The target was a DUF6396 domain-containing protein from Pseudomonadota.

Target sequence: MQISDRFDEAVKAYHQGTKNGNHLSAHILSYAFKAGKERGSNDFLDVETDEERARRYGIINTYLSDYEFMSPTVPDLDDIVPLPPAPLPEWDGKIAFQRWVEGNEPPKPSDELIKKLADKAGLDVKTGLPL

Starting minibinder sequence: MRRRRSPRLEFYRRVFEYAKNKLKRLKKLFKDDPEEQKKIDKLMKLVKESYKSMDNAEDDEEFGQLNYALVRYVVKRVIDYLEEKFRKRQ

Co-folded model of the target and the binder:
Amino acid sequence: MQISDRFDEAVKAYHQGTKNGNHLSAHILSYAFKAGKERGSNDFLDVETDEERARRYGIINTYLSDYEFMSPTVPDLDDIVPLPPAPLPEWDGKIAFQRWVEGNEPPKPSDELIKKLADKAGLDVKTGLPL
Amino acid sequence: MRRRRSPRLEFYRRVFEYAKNKLKRLKKLFKDDPEEQKKIDKLMKLVKESYKSMDNAEDDEEFGQLNYALVRYVVKRVIDYLEEKFRKRQ
């Protein structure tokens, strides 16, 4: 196996990790596409610099991290940021899991109701400390 | 043909499973701290009882939303606090 084959395999593995919901995989690919062919970079994965791919993986990383509590996945990743040499498609900025959450997550209740729920449960809503 | 749970009920189950799993892990992390063990056990009981009642909650949307809000905006904050507290003790 050539050294270049190992980088190609790493990129594919991080891409699959992103599909599985691993936000660190998305983070790594975001930085790899910023670093491009810069030898010596800690982010080097031997890809061509592509700021738009880096931006898209970065947005996905942020969403996966923010919604960790829902165990998100990105089965639609190849419709958003397919690996090179495939060209980037148009993208509206949302992953499929995000649309599912937006259709099902109840609106945030008022701060007054949240405090009432916390008090009833014996929890301090402002500090996160159990009472 | 098997009955499919509504997407809304499946959504709620994810947040309860998250809370349950995190509290189990935190209980192990704080095994030598009886005061924190008590607090974690109370949270685990709260989450577990809310989760059991959700199996019959398809027709009680307000109850489901309130339980989701409790876990999403209160229990999760306590979990985040406890994880930070453990990290600082290391």

Every structure and outcome here was predicted by computer, and no binding was measured.

## Mutant 1: K39S/R77S

In the starting binder, K39 on helix 2 rested against target P130, while R77 on helix 3 lay against target V125 and hydrogen-bonded to its backbone. The mutant came out ahead in the prediction and became the working design. S39 formed a hydrogen bond to the backbone of target G128, and S77 kept the bond to V125. Short polar side chains may suit this target loop, though neither mutation was tested alone.

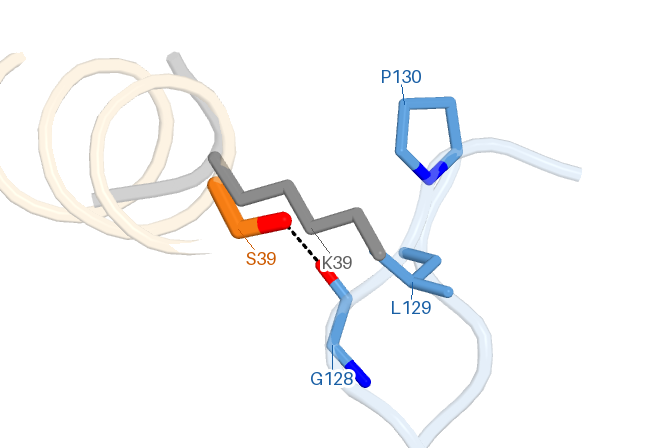
K39S is shown beside target G128, L129 and P130, with the old side chain gray, the new one orange and target residues blue. These views use one predicted model apiece and draw its polar contacts as dashes; only those that persist from model to model count as bonds in the text.

## Mutant 2: R72F/V74S

On helix 3, R72 touched target F69 and formed a salt bridge with E105, while V74 nestled against target A118, L123 and V125. The result was a large predicted loss. The binder could no longer be placed reliably on the target. Removing a charge pair and putting a hydroxyl into a hydrophobic patch were both plausible causes.

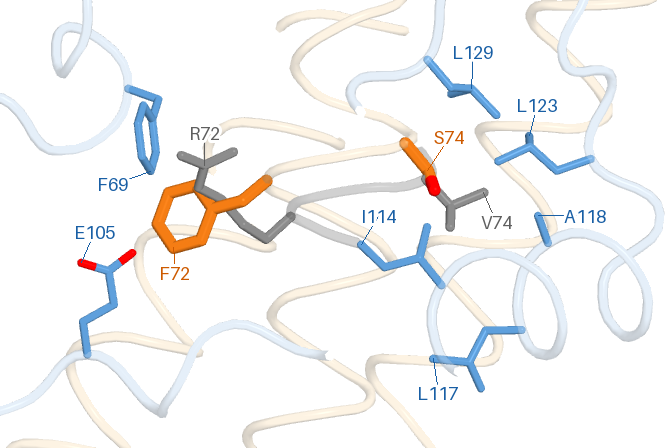
R72F and V74S are shown with target residues including F69, E105, A118 and L123.

## Mutant 3: S39D/Y81E

S39 bonded to the backbone of target G128, and Y81, late in helix 3, lay against target K126 and T127. The prediction was essentially unchanged, and the working design was kept. D39 touched target P130 instead of bonding to G128, and E81 only grazed T127. Neither original contact appeared essential, although opposing effects could have cancelled.

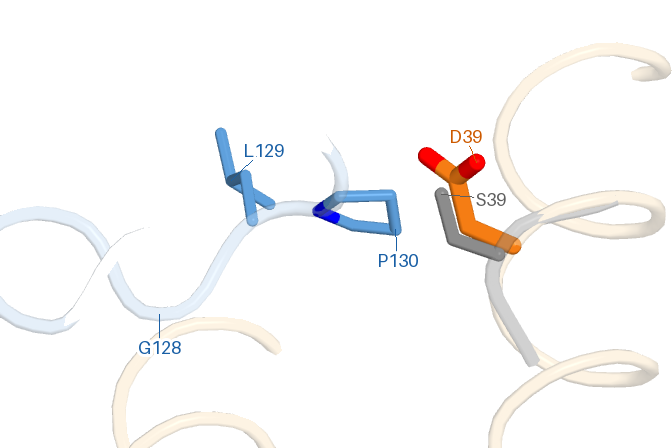
S39D is shown beside target G128, L129 and P130.

## Mutant 4: R72V/S77L

R72 met target F69 and E105, and S77 hydrogen-bonded to the backbone of target V125. This pair came out far behind in the prediction, with no dependable binding arrangement. Valine and leucine side chains can form neither salt bridges nor hydrogen bonds, so the binder may have lost a polar anchor at either site.

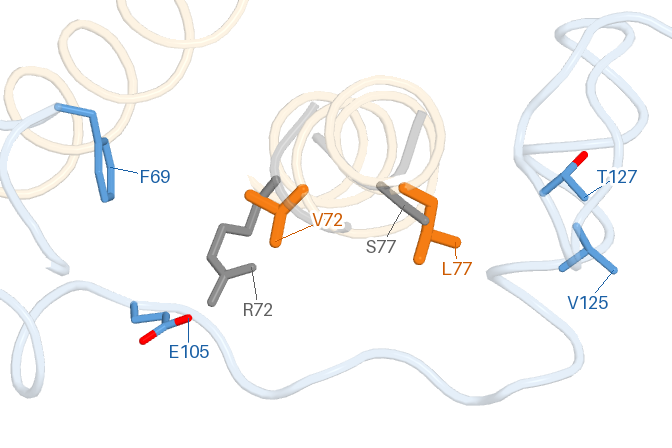
R72V and S77L are shown with target F69, E105, V125 and T127.

## Mutant 5: V15H/L46K

V15 on helix 1 touched target F69, and L46 on helix 2 touched target A121. A predicted loss followed. H15 reached both F69 and M70 of the target, and K46 still met A121, so lost contacts did not explain it. These nonpolar surfaces may have been poor partners for more polar side chains, which are costly to withdraw from water.

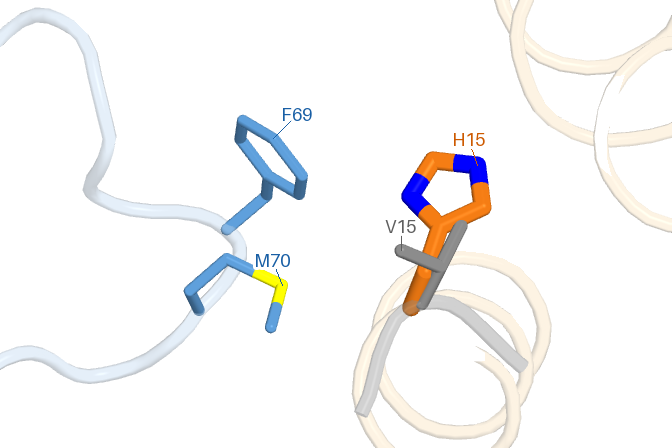
V15H is shown beside target F69 and M70.

## Mutant 6: R14K/V15L

On helix 1, R14 bonded to the backbone of target M70 and S71 and lay against M70, F97 and W100; its neighbor V15 touched target F69. The mutant brought a predicted gain, and both mutations joined the working design.

K14 kept only the M70 contact, and L15 stayed on F69. Nearby, binder F11 gained contact with target F69, and binder P7 with target N104. Binder R8 traded a bond to the N104 backbone for contact with target P106, which binder Q65 left. Leucine's extra bulk or lysine's smaller tip may have let the helix settle more favorably.

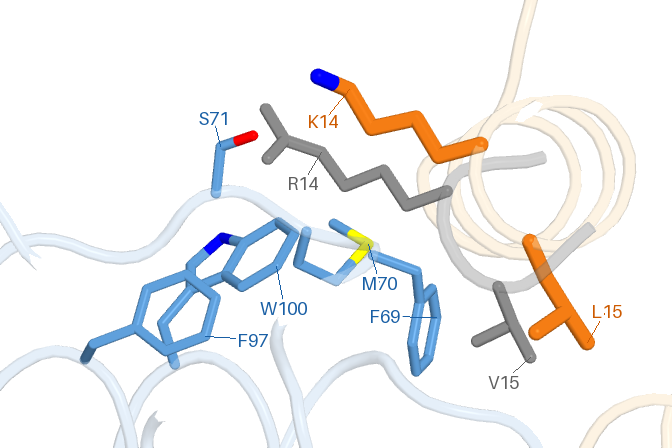
R14K and V15L are shown with target F69, M70, S71, F97 and W100.

## Mutant 7: P7I/R8H

At the start of helix 1, P7 touched target N104 and R8 touched target P106. The mutant came out about level in the prediction and was not carried forward. I7 and H8 preserved those contacts, and H8 added a hydrogen bond to the N104 backbone. An extra bond at the edge of an interface may be worth little, since water competes for it.

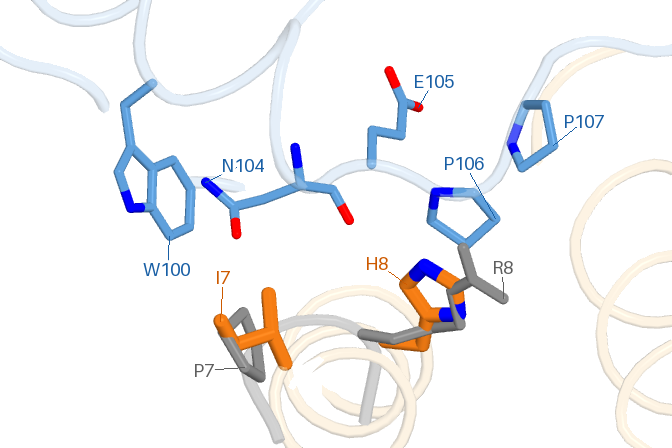
P7I and R8H are shown with target residues including N104, E105 and P106.

## Mutant 8: R8L/Y73Q

R8 rested on target P106, while Y73 on helix 3 lay against target K108, P109 and I114. The predicted loss was large, and the binder's position became uncertain. Because position 8 had accepted histidine, suspicion fell more on Y73Q, as glutamine lacks the broad ring that covered proline and isoleucine.

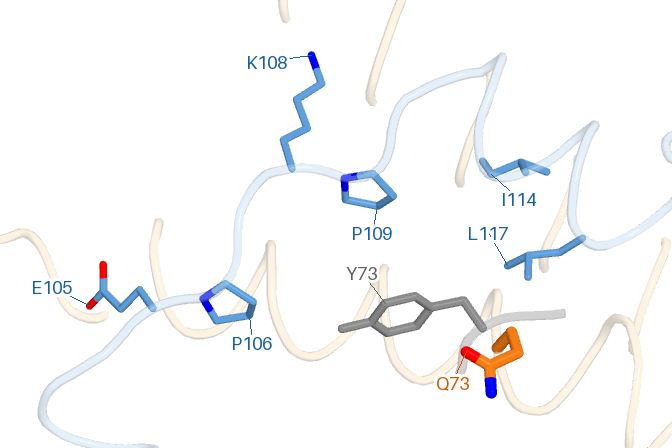
Y73Q is shown with target residues including K108, P109 and I114.

## Mutant 9: Y68L/L82P

On helix 3, Y68 hydrogen-bonded to target E105 and pressed against E105 and P106, whereas L82 only brushed target T127. The prediction put this mutant far behind and yielded no trustworthy complex. Leucine could not supply the tyrosine's hydrogen bond, and proline tends to disrupt helices, so either mutation could have been responsible.

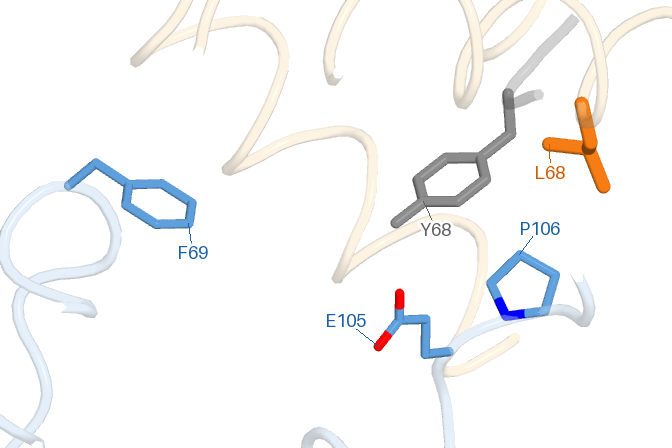
Y68L is shown beside target F69, E105 and P106.

## Mutant 10: K14L/L66Y

K14 touched target M70, and L66 on helix 3 made glancing contact with target L113 and L117. Together the mutations produced a large predicted loss. L14 met target M70 and W100, and Y66 met L117. However, binder F11 lost target F69 and P106, and binder Y18 lost its hydrogen bond to target E68. The new packing may have displaced more valuable contacts.

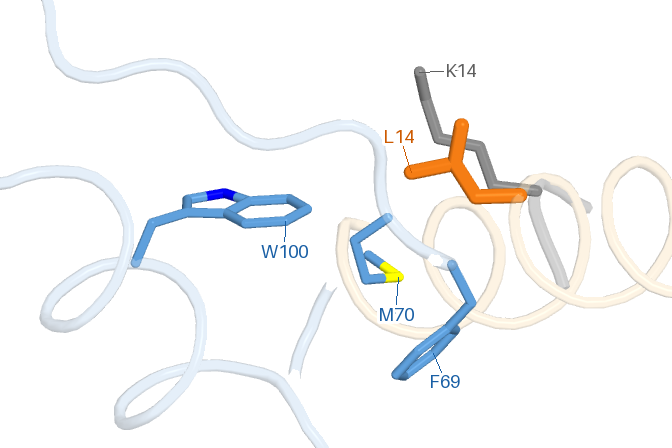
K14L is shown beside target F69, M70 and W100.

## Mutant 11: F11Y/L82Q

F11 on helix 1 sat among target F69, M70, W100, V101, N104, E105 and P106, while L82 skimmed target T127. This mutant came out behind in the prediction. Y11 lost V101, N104 and P106, and binder P7 and R8 also lost their contacts; Q82 remained peripheral. The added hydroxyl probably fitted poorly in a largely nonpolar pocket, though its effect was not isolated.

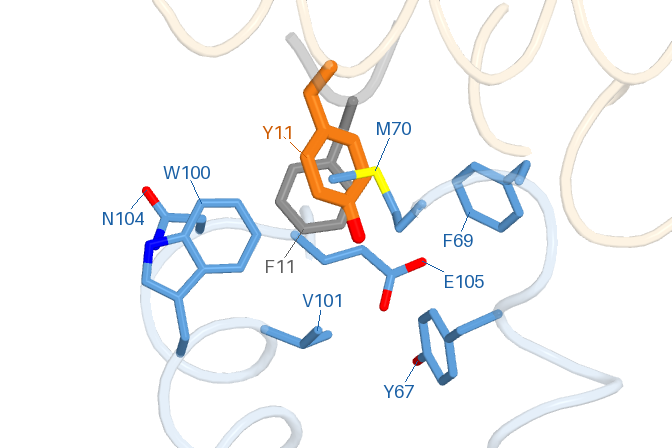
F11Y is shown with target residues including F69, M70, W100, V101 and N104.

## Mutant 12: Y68E/S77Q

Y68 engaged target E105 and P106, and S77 bonded to the backbone of target V125. A large predicted loss resulted, with no well-defined placement of the binder. Glutamate at 68 would have removed the ring and set a negative charge beside E105, a likely source of repulsion. A contribution from Q77 could not be excluded.

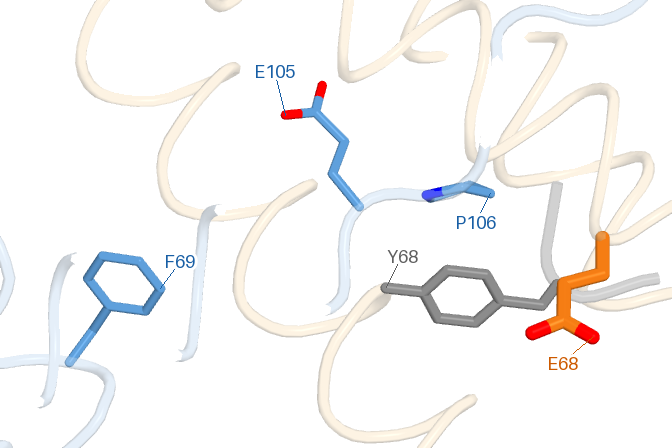
Y68E is shown beside target F69, E105 and P106.

## Mutant 13: L66F/R72V

L66 lightly touched target L113 and L117. In the current working design, R72 formed salt bridges with target D66 and E105 and lay against Y67 and F69. The mutant fell far behind in the prediction, and its interface could not be established. Like the earlier replacements of R72, this suggested a need for positive charge between the acids, although each had included a second mutation.

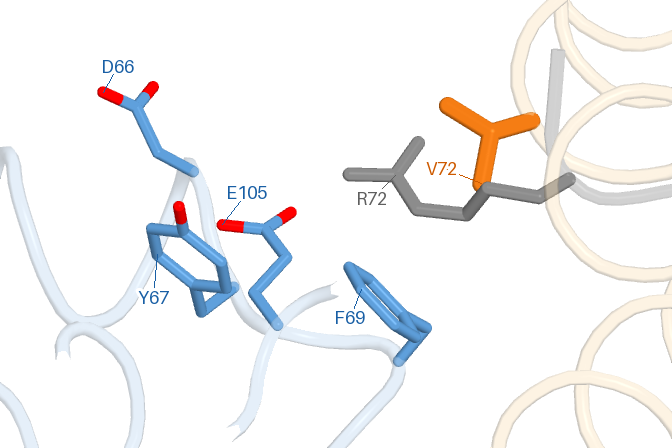
R72V is shown with target D66, Y67, F69 and E105.

## Mutant 14: Y12A/L46F

Y12 on helix 1 touched target P106, and L46 touched target A121 and L123. There was no clear predicted gain or loss, so the working design stood. A12 had no stable target contact, and F46 kept only L123. Binder K42 and L43 lost contacts around target A121 and L123, while binder L66 and L70 gained packing on target L117 and A118, respectively. These changes may have balanced out.

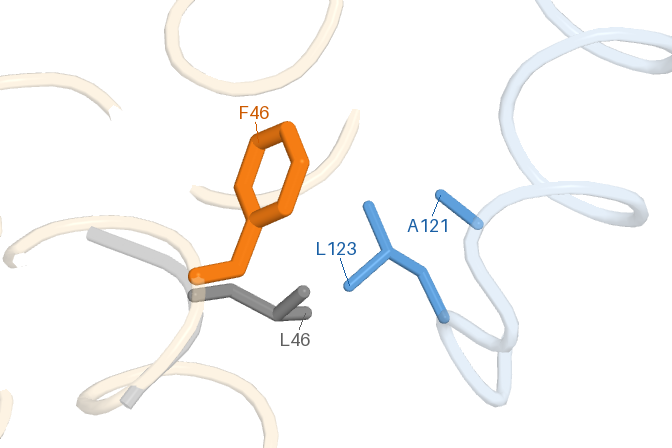
L46F is shown beside target A121 and L123.

## Mutant 15: F11Y/Y68R

F11 filled the pocket around target M70 and W100, and Y68 bonded to target E105 while touching P106. The pair came out far behind in the prediction, leaving the binding geometry unresolved. F11Y had retained a defined interface in mutant 11, which pointed toward Y68R or the combination. A charge complementary to E105 was apparently no substitute for tyrosine here.

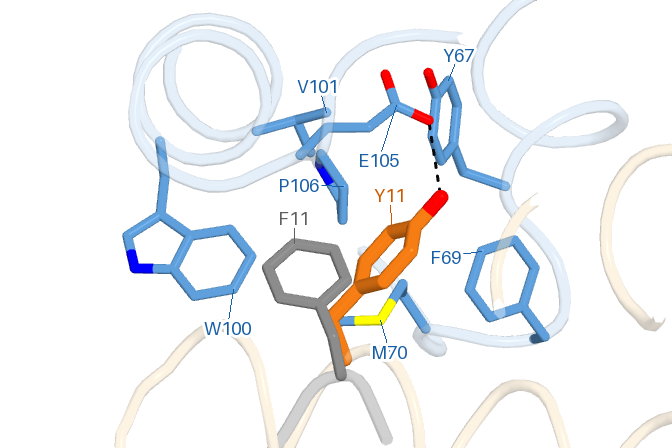
F11Y is shown with target residues including F69, M70, W100, E105 and P106.

## Mutant 16: R72E/Y73L

R72 bridged target D66 and E105, and Y73 covered target K108, P109 and I114. Replacing both gave a large predicted loss. No convincing bound arrangement emerged. E72 would probably have repelled the acids that arginine attracted, and leucine may have covered the neighboring surface less well than a ring.

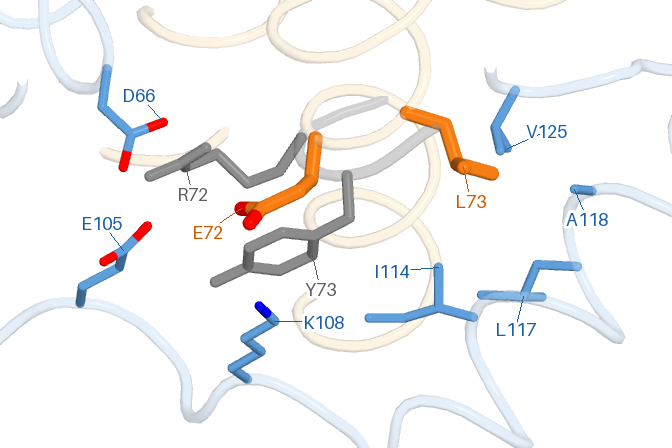
R72E and Y73L are shown with the mutant overlaid on the working design's pose, near target residues including D66, E105, K108 and I114.

## Mutant 17: L66K/L70Q

L66 grazed target L113 and L117, and L70, one helical turn along, rested on L117. This mutant landed far behind in the prediction. K66 still brushed L117 and Q70 packed against it, but the binder shifted: its Y12 left target P106, and its S77 lost the bond to target V125. Polar side chains facing a hydrophobic target helix may have unsettled the whole fit.

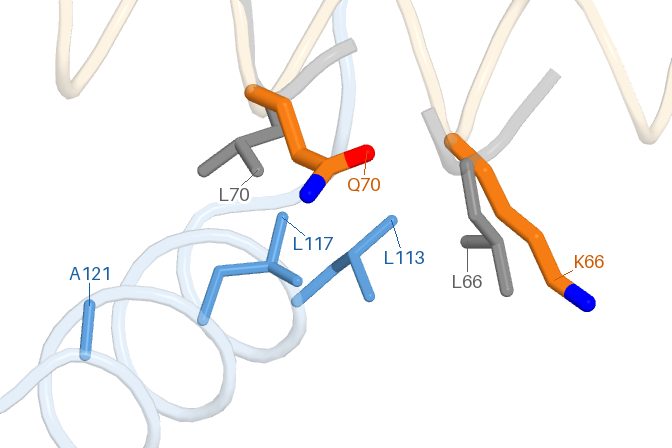
L66K and L70Q are shown with target L113, L117 and A121.

## Mutant 18: F11W/Y18M

F11 occupied the pocket around target M70 and W100, while Y18, further along helix 1, bonded to target E68 and lay against E68 and F69. The outcome was a large predicted loss. W11 kept the pocket contacts and added target Y67, but M18 retained only F69. Binder P7, L46 and L70 lost target N104, A121 and L117, respectively. The larger ring may have pushed the binder outward, or the missing hydrogen bond may have mattered more.

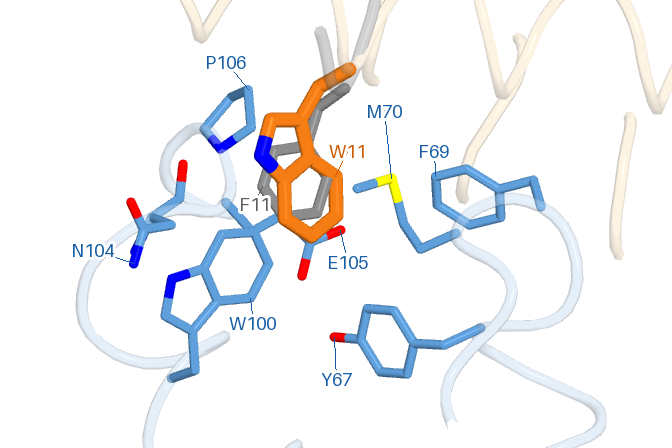
F11W is shown with target residues including Y67, F69, M70 and W100.

## Mutant 19: A69T/K76M

On helix 3, A69 touched target P109, while K76 bonded to the backbone of target S65 and D66 and lay against D66 and F69. The mutant came out behind in the prediction. T69 added contact with target L117, but M76 had no lasting partner. Binder R72 exchanged its D66 salt bridge for a backbone bond, and binder F11 lost target P106. Removing lysine's amino group probably disturbed this polar network, though threonine's bulk could also have contributed.

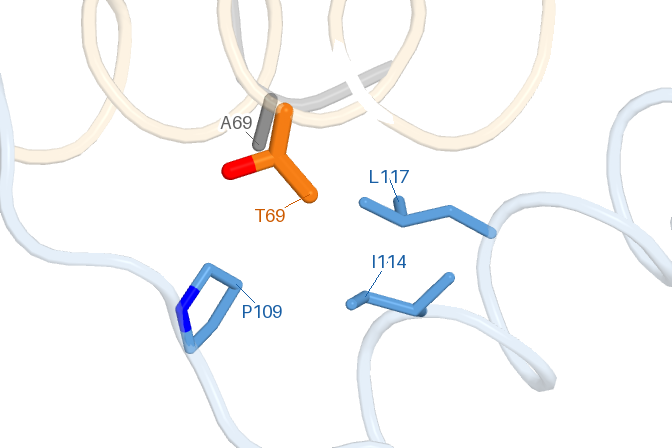
A69T is shown beside target P109, I114 and L117.

## The final design

The best design was mutant 6, which carried R14K/V15L/K39S/R77S. It came out far ahead of the starting binder in the prediction, with a confidently modelled interface.

Final sequence: MRRRRSPRLEFYRKLFEYAKNKLKRLKKLFKDDPEEQKSIDKLMKLVKESYKSMDNAEDDEEFGQLNYALVRYVVKSVIDYLEEKFRKRQ

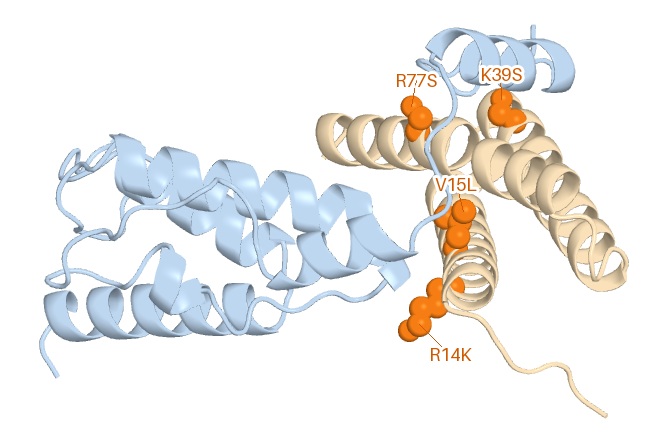
The final complex is shown with the target pale blue, the binder pale orange and the side chains changed by R14K/V15L/K39S/R77S as orange spheres.

## What the target wanted

Because mutations came in pairs, preferences at single positions remained inferences. On binder helix 1, the predictions favored phenylalanine at 11 in the pocket around target M70 and W100, lysine at 14 with leucine at 15 beside target M70 and F69, and a hydrogen-bonding tyrosine at 18 for target E68.

On helix 3, they favored tyrosines at 68 and 73 against the target's E105 to P109 loop, arginine at 72 between target D66 and E105, and lysine at 76 for the nearby backbone. Aliphatic side chains at binder 66, 70 and 74 suited the hydrophobic surface around target L117 and L123, while serines at 39 and 77 suited the backbone of target G128 and V125. Binder positions 7, 8, 12, 39, 46 and 81 tolerated some change.

The predictions argued against replacing binder Y68, R72 or Y73, enlarging F11 or L66, removing the hydrogen-bonding groups of Y18 or K76, and placing polar side chains against the target's hydrophobic patches.